A cold-shock protein offers a binder an awkward mixture of chemistry: aromatic rings lie exposed on its β-sheet, with charged side chains close around them. A partner has to cover the rings without stranding those charges away from water. Here the target was the cold-shock protein from Rhodobacterales, and the binder was a nanobody. All structures and binding outcomes were predicted by computer, and none was measured.

The target sequence: MANGTVKWFNATKGFGFIQPEHGSKDIFLHISAVERAGISRIDDGQKVTFDVETGRDGRESATNLALA

The starting nanobody: EVQLVESGGGLVQPGGSLRLSCAASGRTSSIDIMAWYRQAPGKGRELVAGIFPFVGPYYADSVKGRFTISRDNAKNTLYLQMNSLRPEDTAVYYCAADEIYRSSGSYSPDDEDDYWGQGTLVTVSS

Predicted structure:
């Protein structure tokens, strides 16, 4: 489980990025993770907790999202 | 640079089907997202269905169970199978592609580093 802040989220396109508290790379956030968490609206600057899924190329995505 | 060309739109009766295609060409190896959006007259553009990193196909609630998105990576072509069409599905459908991880490694909010097709009109009317 990691902590971070929503850097930005584009609700029209259905994605954005989280700035993690620890680490240097932005974490991909998809609208499906927001919906699965039962969150109706997520705004820039929202503090969150999440698990990290890492892809083959070292890119990271948020799962198990919750408001902090 | 990426070019997107949509095809497959047309006039169809309610309950009918259409299949949209979006052929991508150019420097396609850096595309991370491909999705279909639509814009009805007098309304804003909305996400219909997309293929995103880390996620299986995503569908807006208004089209779940009726539309199916697929991608042929060998041909760099995105498809949208639209079944059980309704008059409220009438819109210009746009294919879009986004490069998320290009250049500096940090993604700026709402900048226009995406690519869009010209749109293909779908009219559902009796």
């Amino acid at each position: 489980m990691a902590n971070g802040t929503v850097k930005w989220f584009n609700a029209t396109k259905g994605f954005g990025f989280i700035q993690p508290e620890h680490g240097s790379k932005d974490i991909f956030l998809h609208i499906s993770a927001v919906e699965r968490a039962g969150i109706s609206r997520i705004d820039d600057g929202q503090k969150v907790t999440f698990d990290v899924e890492t892809g083959r190329d070292g890119r990271e995505s948020a799962t198990n999202l919750a408001l902090a | 640079e990426v070019q997107l060309v949509e095809s497959g739109g047309g006039l169809v009766q309610p309950g009918g089907s259409l299949r949209l295609s979006c052929a991508a060409s150019g420097r396609t190896s850096s595309i991370d997202i491909m999705a279909w959006y639509r814009q009805a007259p007098g309304k804003g553009r909305e996400l219909v269905a997309g293929i995103f990193p880390f996620v299986g196909p995503y569908y807006a609630d208004s089209v779940k169970g009726r539309f199916t998105i697929s991608r042929d990576n060998a041909k760099n072509t995105l498809y949208l199978q639209m079944n059980s069409l309704r008059p409220e599905d009438t819109a210009v459908y746009y294919c879009a592609a986004d490069e998320i991880y290009r250049s500096s490694g940090s993604y700026s909010p709402d900048d226009e580093d995406d690519y869009w097709g010209q749109g293909t009109l779908v009219t559902v009317s009796s």

Residues are numbered sequentially along each chain, not by an antibody scheme. In the starting model, the binder's CDR3 lay across the target's Trp8, Phe15, Phe17 and Phe28, while CDR2 reached the target's His30, the adjoining helix and the stretch from Gly55 to Ser61. This design was the first running best.

The first round changed phenylalanine 54 to aspartate and tyrosine 101 to aspartate, and predicted binding was reduced. The binder's Phe54 had rested against target Phe28, Gly55 and Arg59 through Ser61, and its Tyr101 against target Phe17 and Arg59. The variant could not be placed reliably, but short carboxylates were probably poor substitutes for that packing, even near an arginine.

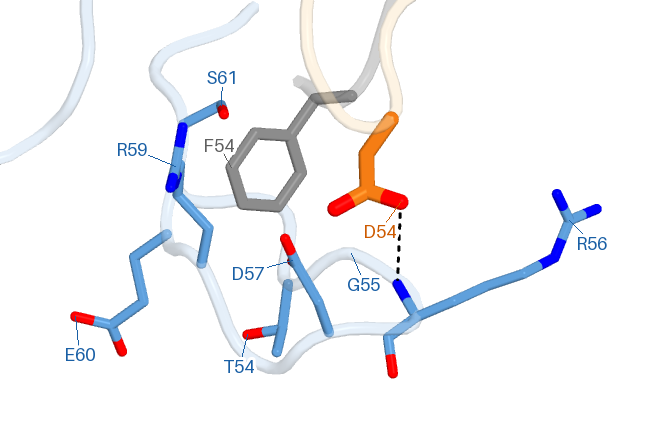
Phenylalanine 54 to aspartate, with the old side chain in gray, the new one in orange and target residues, including Gly55, Asp57 and Arg59, in blue. These views use one predicted model apiece and draw its polar contacts as dashes; the text counts only contacts that most of the models share.

Round two, valine 55 to tyrosine with aspartate 110 to histidine, scored below the running best. The valine had touched the target's His30, whereas the aspartate had no lasting partner. Crowding by the larger tyrosine was plausible, though there was no dependable structure to show it.

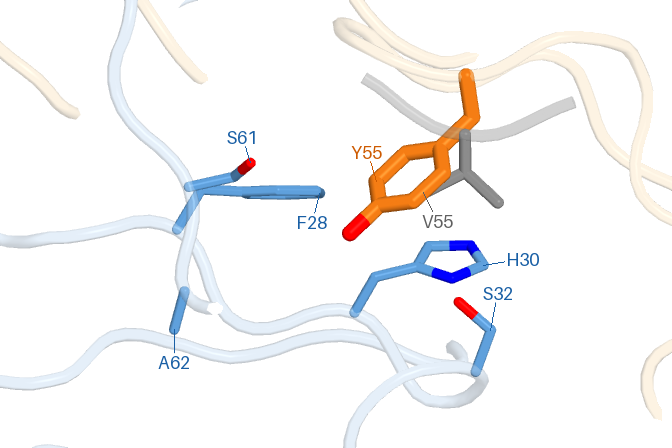
Valine 55 to tyrosine, near target Phe28, His30 and Ser61.

With phenylalanine 52 to leucine and isoleucine 100 to arginine in round three, predicted binding was much weaker. The phenylalanine had met target His30, and the isoleucine had sat among target Phe15, Phe17 and Phe28. The new arrangement was uncertain, but burying a charge among those rings may have been costly.

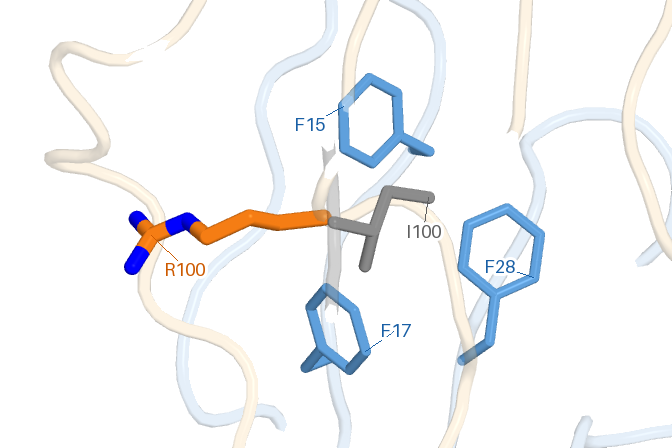
Isoleucine 100 to arginine, with the variant superimposed on the earlier pose beside target Phe15, Phe17 and Phe28.

Round four made one replacement, aspartate 98 to leucine, which was expected to hurt. The aspartate had formed a salt bridge with the target's Lys13 and leaned on its Phe15. No trustworthy pose emerged; perhaps leucine offered too little in exchange for the ion pair.

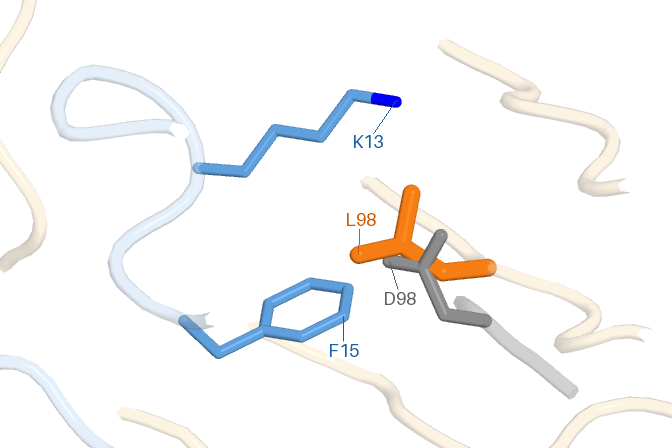
Aspartate 98 to leucine, beside target Lys13 and Phe15.

In round five, serine 106 to isoleucine and tyrosine 107 to leucine sharply reduced predicted binding. The serine had hydrogen-bonded to target Lys7, while the tyrosine had a backbone hydrogen bond with target Trp8 and lay against Phe17. Losing either the serine hydroxyl or the ring could have mattered, and the complex was too uncertain to say which.

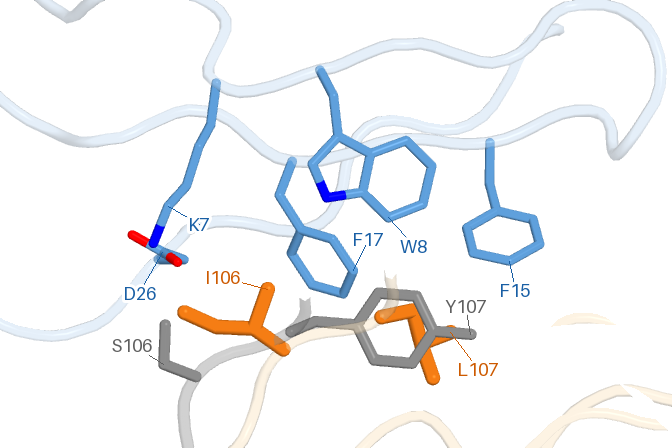
Serine 106 to isoleucine and tyrosine 107 to leucine, near target Lys7, Trp8 and Phe17.

Round six changed isoleucine 100 to valine, and predicted binding improved. One carbon smaller, valine kept the contacts with target Phe15 and Phe17 but gave up Phe28, and the binder's Tyr107 gained packing against target Asp26. A smaller but still nonpolar side chain may have let the loop settle more comfortably on the rings. This became the running best.

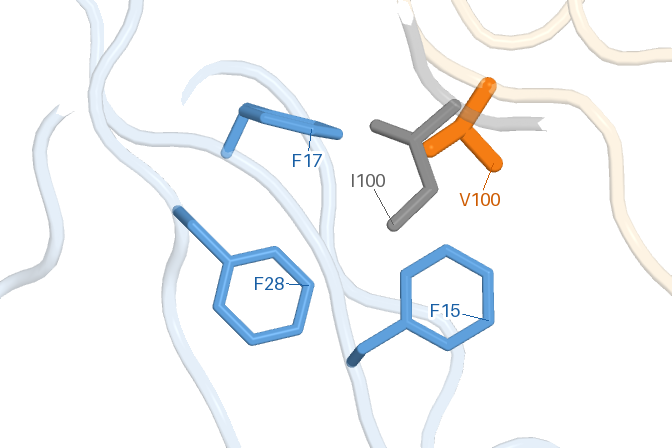
Isoleucine 100 to valine, with target Phe15, Phe17 and Phe28.

After proline 109 to glutamate in round seven, the nanobody was predicted to bind more weakly. Proline's packing on target Trp8 gave way to a salt bridge with Lys7, and the binder's Asp111 picked up target Trp8 and Asn10. However, binder Gly105 and Tyr107 lost their backbone hydrogen bonds with target Asp26, and Tyr107 also lost its bond with Trp8. The new contacts apparently did not repay that loosening of the loop.

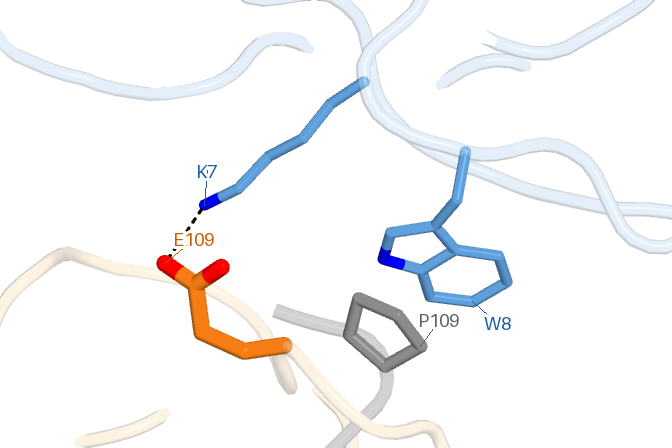
Proline 109 to glutamate, beside target Lys7 and Trp8.

Round eight combined tyrosine 101 to aspartate with serine 106 to glutamine and scored far below the running best. It removed the ring that met target Phe17 and Arg59 and lengthened the side chain bonded to target Lys7. With no reliable pose, the two effects could not be separated.

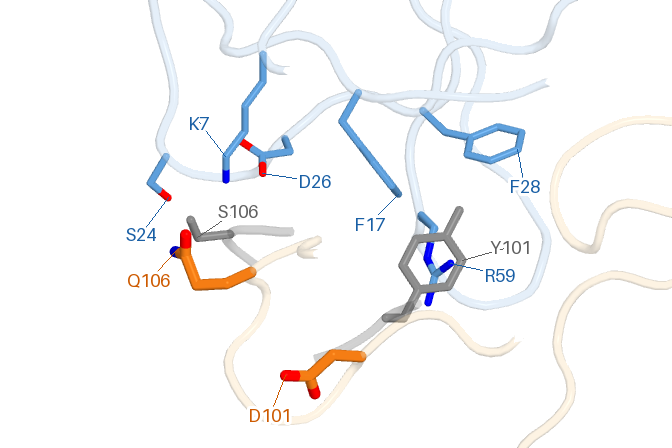
Tyrosine 101 to aspartate and serine 106 to glutamine, near target Lys7, Phe17, Asp26 and Arg59.

Phenylalanine 54 to arginine and tyrosine 101 to phenylalanine, in round nine, left predicted binding much weaker. Both original rings had touched the target's Arg59. Putting another positive charge there seemed more suspect than removing a hydroxyl, although the variant's placement was unresolved.

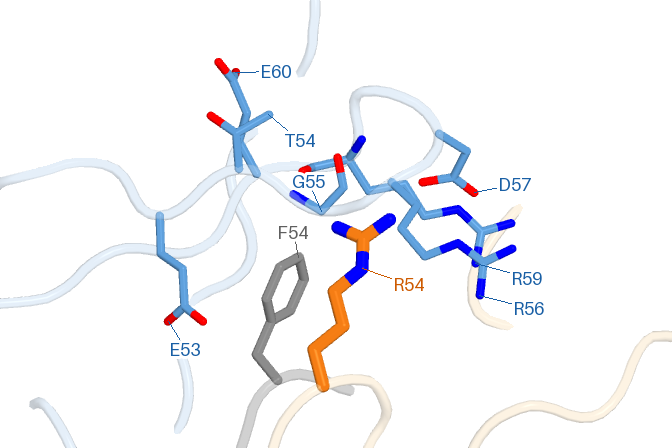
Phenylalanine 54 to arginine, with the variant overlaid on the earlier pose near target Glu53, Gly55, Arg59 and Glu60.

Round ten paired phenylalanine 52 to tyrosine with phenylalanine 54 to aspartate, and predicted binding was greatly reduced. The tyrosine preserved the running best's packing on target Phe15, Phe28 and His30 and added a hydrogen bond to the Lys13 backbone. The aspartate kept only target Gly55 from the broad patch the ring had covered, and sat close to target Asp57. Lost packing and charge repulsion at binder position 54 were the likelier causes.

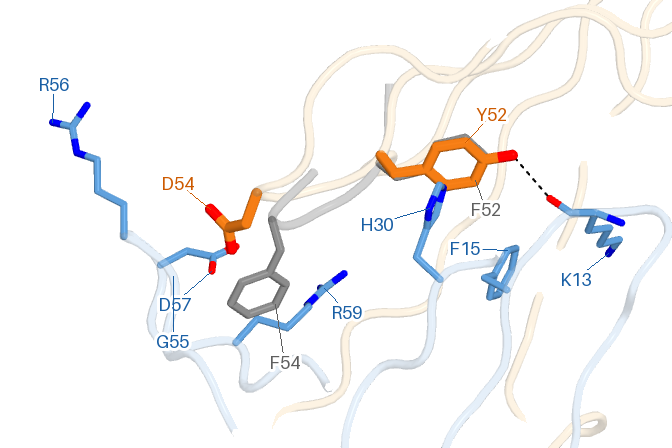
Phenylalanine 52 to tyrosine and phenylalanine 54 to aspartate, with target Lys13, His30, Gly55 and Asp57.

In round eleven, tyrosine 101 to phenylalanine and tyrosine 107 to aspartate left predicted binding essentially unchanged. The phenylalanine added target Phe28 to the existing contacts with Phe17 and Arg59. The aspartate traded the tyrosine's packing and backbone bonds for a salt bridge with target Lys7, uncomfortably near Asp26. The binder's Ser106 shifted from target Lys7 to Trp8, Phe17 and Asp26, while binder Gly105 and Glu112 lost their links to target Asp26 and Lys13, respectively. Gains and losses may have cancelled, and neither replacement was kept.

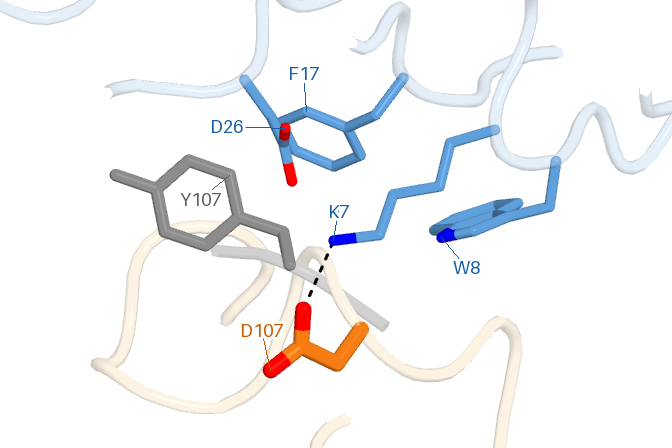
Tyrosine 107 to aspartate, among target Lys7, Trp8, Phe17 and Asp26.

Round twelve brought aspartate 98 to phenylalanine and tyrosine 101 to phenylalanine, and the design was predicted to bind more tightly. The binder's Phe98 packed against target Lys13 and Phe15 in place of the salt bridge, and its Phe101 again reached target Phe28. Binder Asp114 lost its packing on target Lys13 but kept the ion pair. A broad ring may cover the lysine's hydrocarbon stem better than leucine could, though neither replacement was tested alone. Both joined Val100 in the running best.

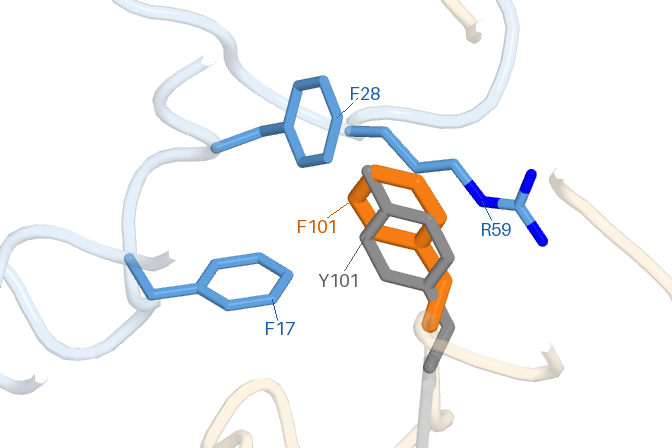
Tyrosine 101 to phenylalanine, with target Phe17, Phe28 and Arg59.

Serine 104 to glycine and glutamate 112 to valine, in round thirteen, weakened predicted binding. Neither original residue had a steady partner in the running best, nor did the glycine find one. The valine reached target Trp8 and Phe15, but binder Phe54, Val55 and Tyr107 lost packing on target Glu53, His30 and Asp26, respectively. The local gain seemed to come at the expense of the wider fit.

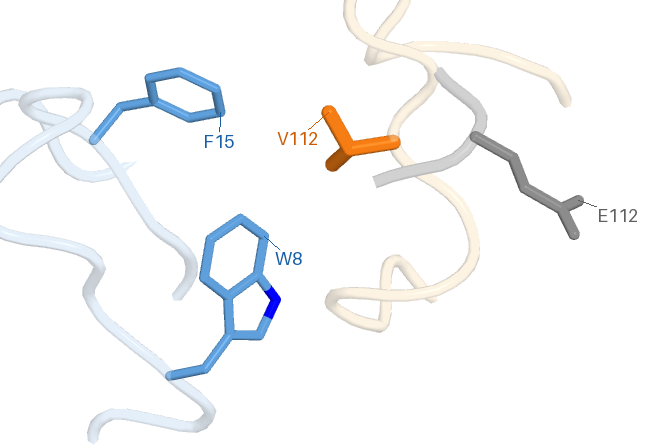
Glutamate 112 to valine near target Trp8 and Phe15, with the old binder superimposed on the new pose.

Round fourteen, serine 30 to glycine, scored below the running best. Neither residue made persistent contact with the target, so the contacts did not explain the result.

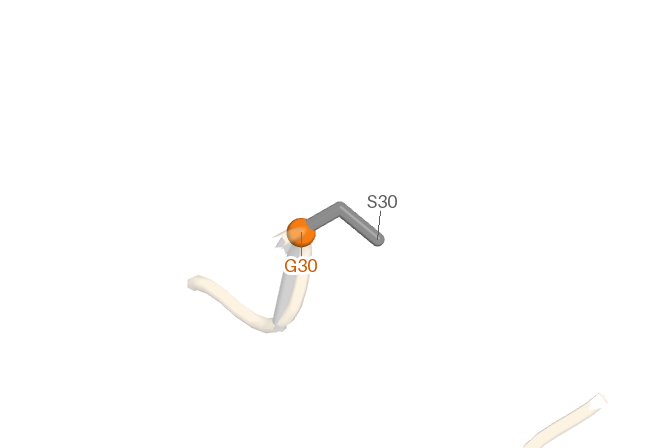
Serine 30 to glycine, with no target residue near enough to draw.

In round fifteen, serine 108 to glycine together with glutamate 112 to valine was expected to hurt. The serine had only grazed target Trp8, and the glycine brushed Lys7 and Trp8. The valine again found target Trp8 and Phe15 while binder Phe54 lost target Glu53. That repetition cast suspicion on the valine, although each time it came with a glycine that could have loosened the loop.

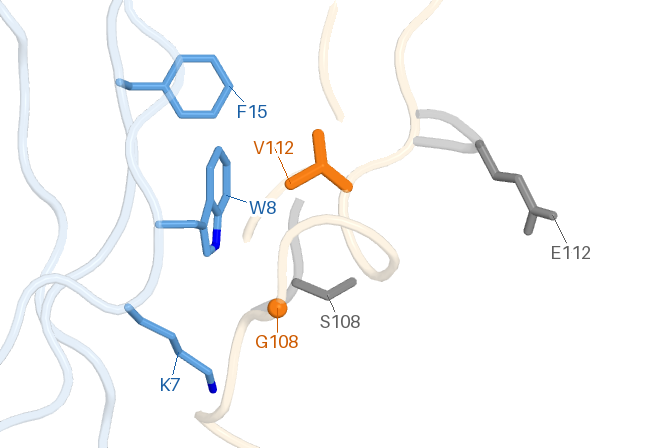
Serine 108 to glycine and glutamate 112 to valine near target Lys7, Trp8 and Phe15, with the old binder overlaid on the new pose.

Round sixteen changed aspartate 114 to glutamate, and predicted binding stayed about level. Both acids formed a salt bridge with the target's Lys13, whose flexible side chain could presumably accommodate either length. The running best stood.

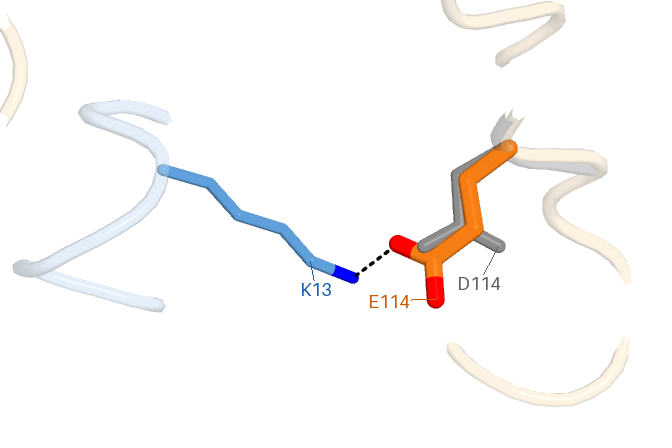
Aspartate 114 to glutamate, beside target Lys13.

With valine 55 to tyrosine and proline 109 to methionine in round seventeen, predicted binding fell steeply. The tyrosine kept target His30, added Phe28 and hydrogen-bonded to Ser61; the methionine kept target Trp8 and added Asn10. Binder Tyr107 also gained a backbone bond with target Lys7, but binder Pro53 and Phe54 lost target Phe28 and Glu53, respectively. Displacing those neighbours or losing proline's rigidity may have outweighed the additions.

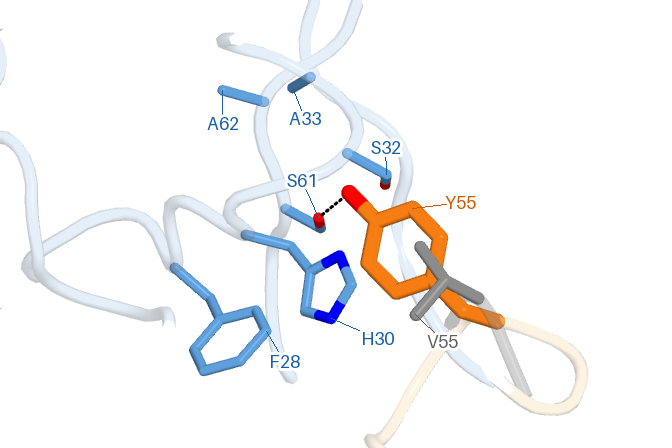
Valine 55 to tyrosine, among target Phe28, His30 and Ser61.

Round eighteen, phenylalanine 52 to tryptophan with tyrosine 107 to arginine, gave much weaker predicted binding. The tryptophan hydrogen-bonded to target His30 and extended the packing from there to Phe15 and Phe28, while binder Pro53 and Phe54 again lost target Phe28 and Glu53. The arginine retained target Trp8 and Phe17, but both it and binder Gly105 let go of target Asp26. Either loop's disturbance could have been responsible.

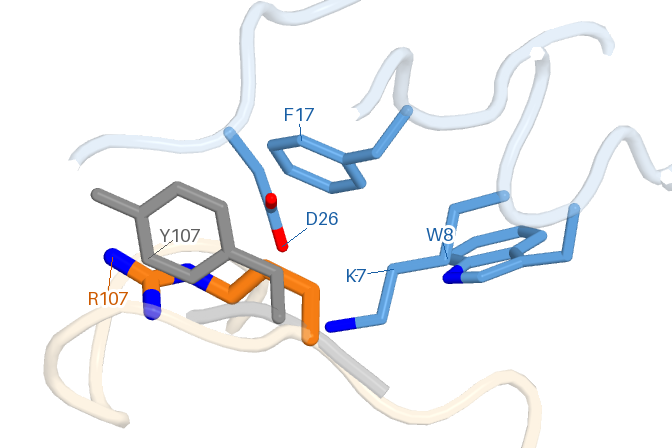
Tyrosine 107 to arginine, with target Lys7, Trp8, Phe17 and Asp26.

Round nineteen combined proline 57 to alanine with aspartate 114 to glutamate, and predicted binding was stronger. Neither proline nor alanine had a steady target contact, and the salt bridge with target Lys13 persisted. Binder Phe54 gained target Gly55 and lost Phe28. Since the glutamate alone had been neutral, the alanine or the combination probably mattered, perhaps by letting CDR2 relax. Both were carried forward.

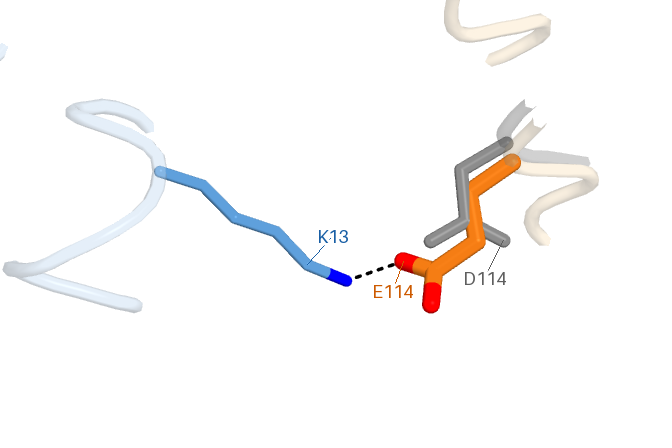
Aspartate 114 to glutamate, near target Lys13.

That design was the best overall, with far stronger predicted binding than the start. It carried proline 57 to alanine, aspartate 98 to phenylalanine, isoleucine 100 to valine, tyrosine 101 to phenylalanine and aspartate 114 to glutamate, and its interface was modelled with confidence.

Its sequence: EVQLVESGGGLVQPGGSLRLSCAASGRTSSIDIMAWYRQAPGKGRELVAGIFPFVGAYYADSVKGRFTISRDNAKNTLYLQMNSLRPEDTAVYYCAAFEVFRSSGSYSPDDEDEYWGQGTLVTVSS

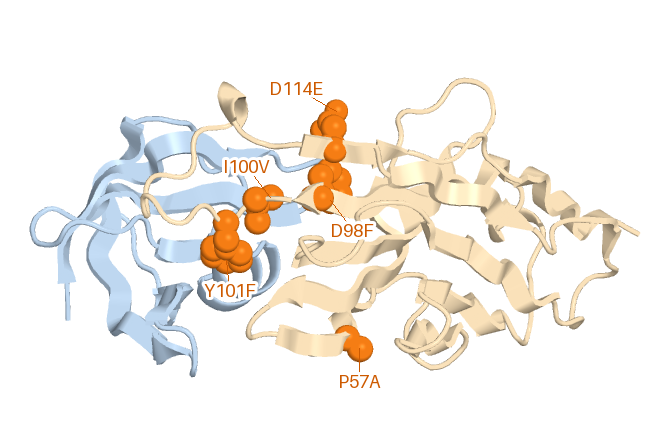
The whole final complex, with the target in pale blue, the binder in pale orange and side chains that differ from the start as orange spheres.

The predictions favored a closely fitted nonpolar centre over the target's Phe15, Phe17 and Phe28: a compact valine at binder position 100, flanked by phenylalanines at 98 and 101. In the binder's CDR2, they favored keeping Phe54 against the segment around target Arg59, with Phe52 and a small Val55 against target His30. Binder Pro109 covered target Trp8, and Gly105, Ser106 and Tyr107 supplied hydrogen bonds to the patch formed by target Lys7, Trp8 and Asp26.

Charge was best placed at the rim, where binder Glu112 and either acid at 114 paired with target Lys13. Binder Asp32 paired with target Arg59, Ile33 and Tyr37 met target Phe15 and Lys13, and Tyr58 lay along the target's helix, though none of these four was varied. The predictions argued against charges at binder positions 54, 100 and 101, larger rings at 52 and 55, and extra loop glycines, mostly on the evidence of paired replacements. They also gave no general reward for added contacts, which often came at the cost of existing packing or backbone hydrogen bonds.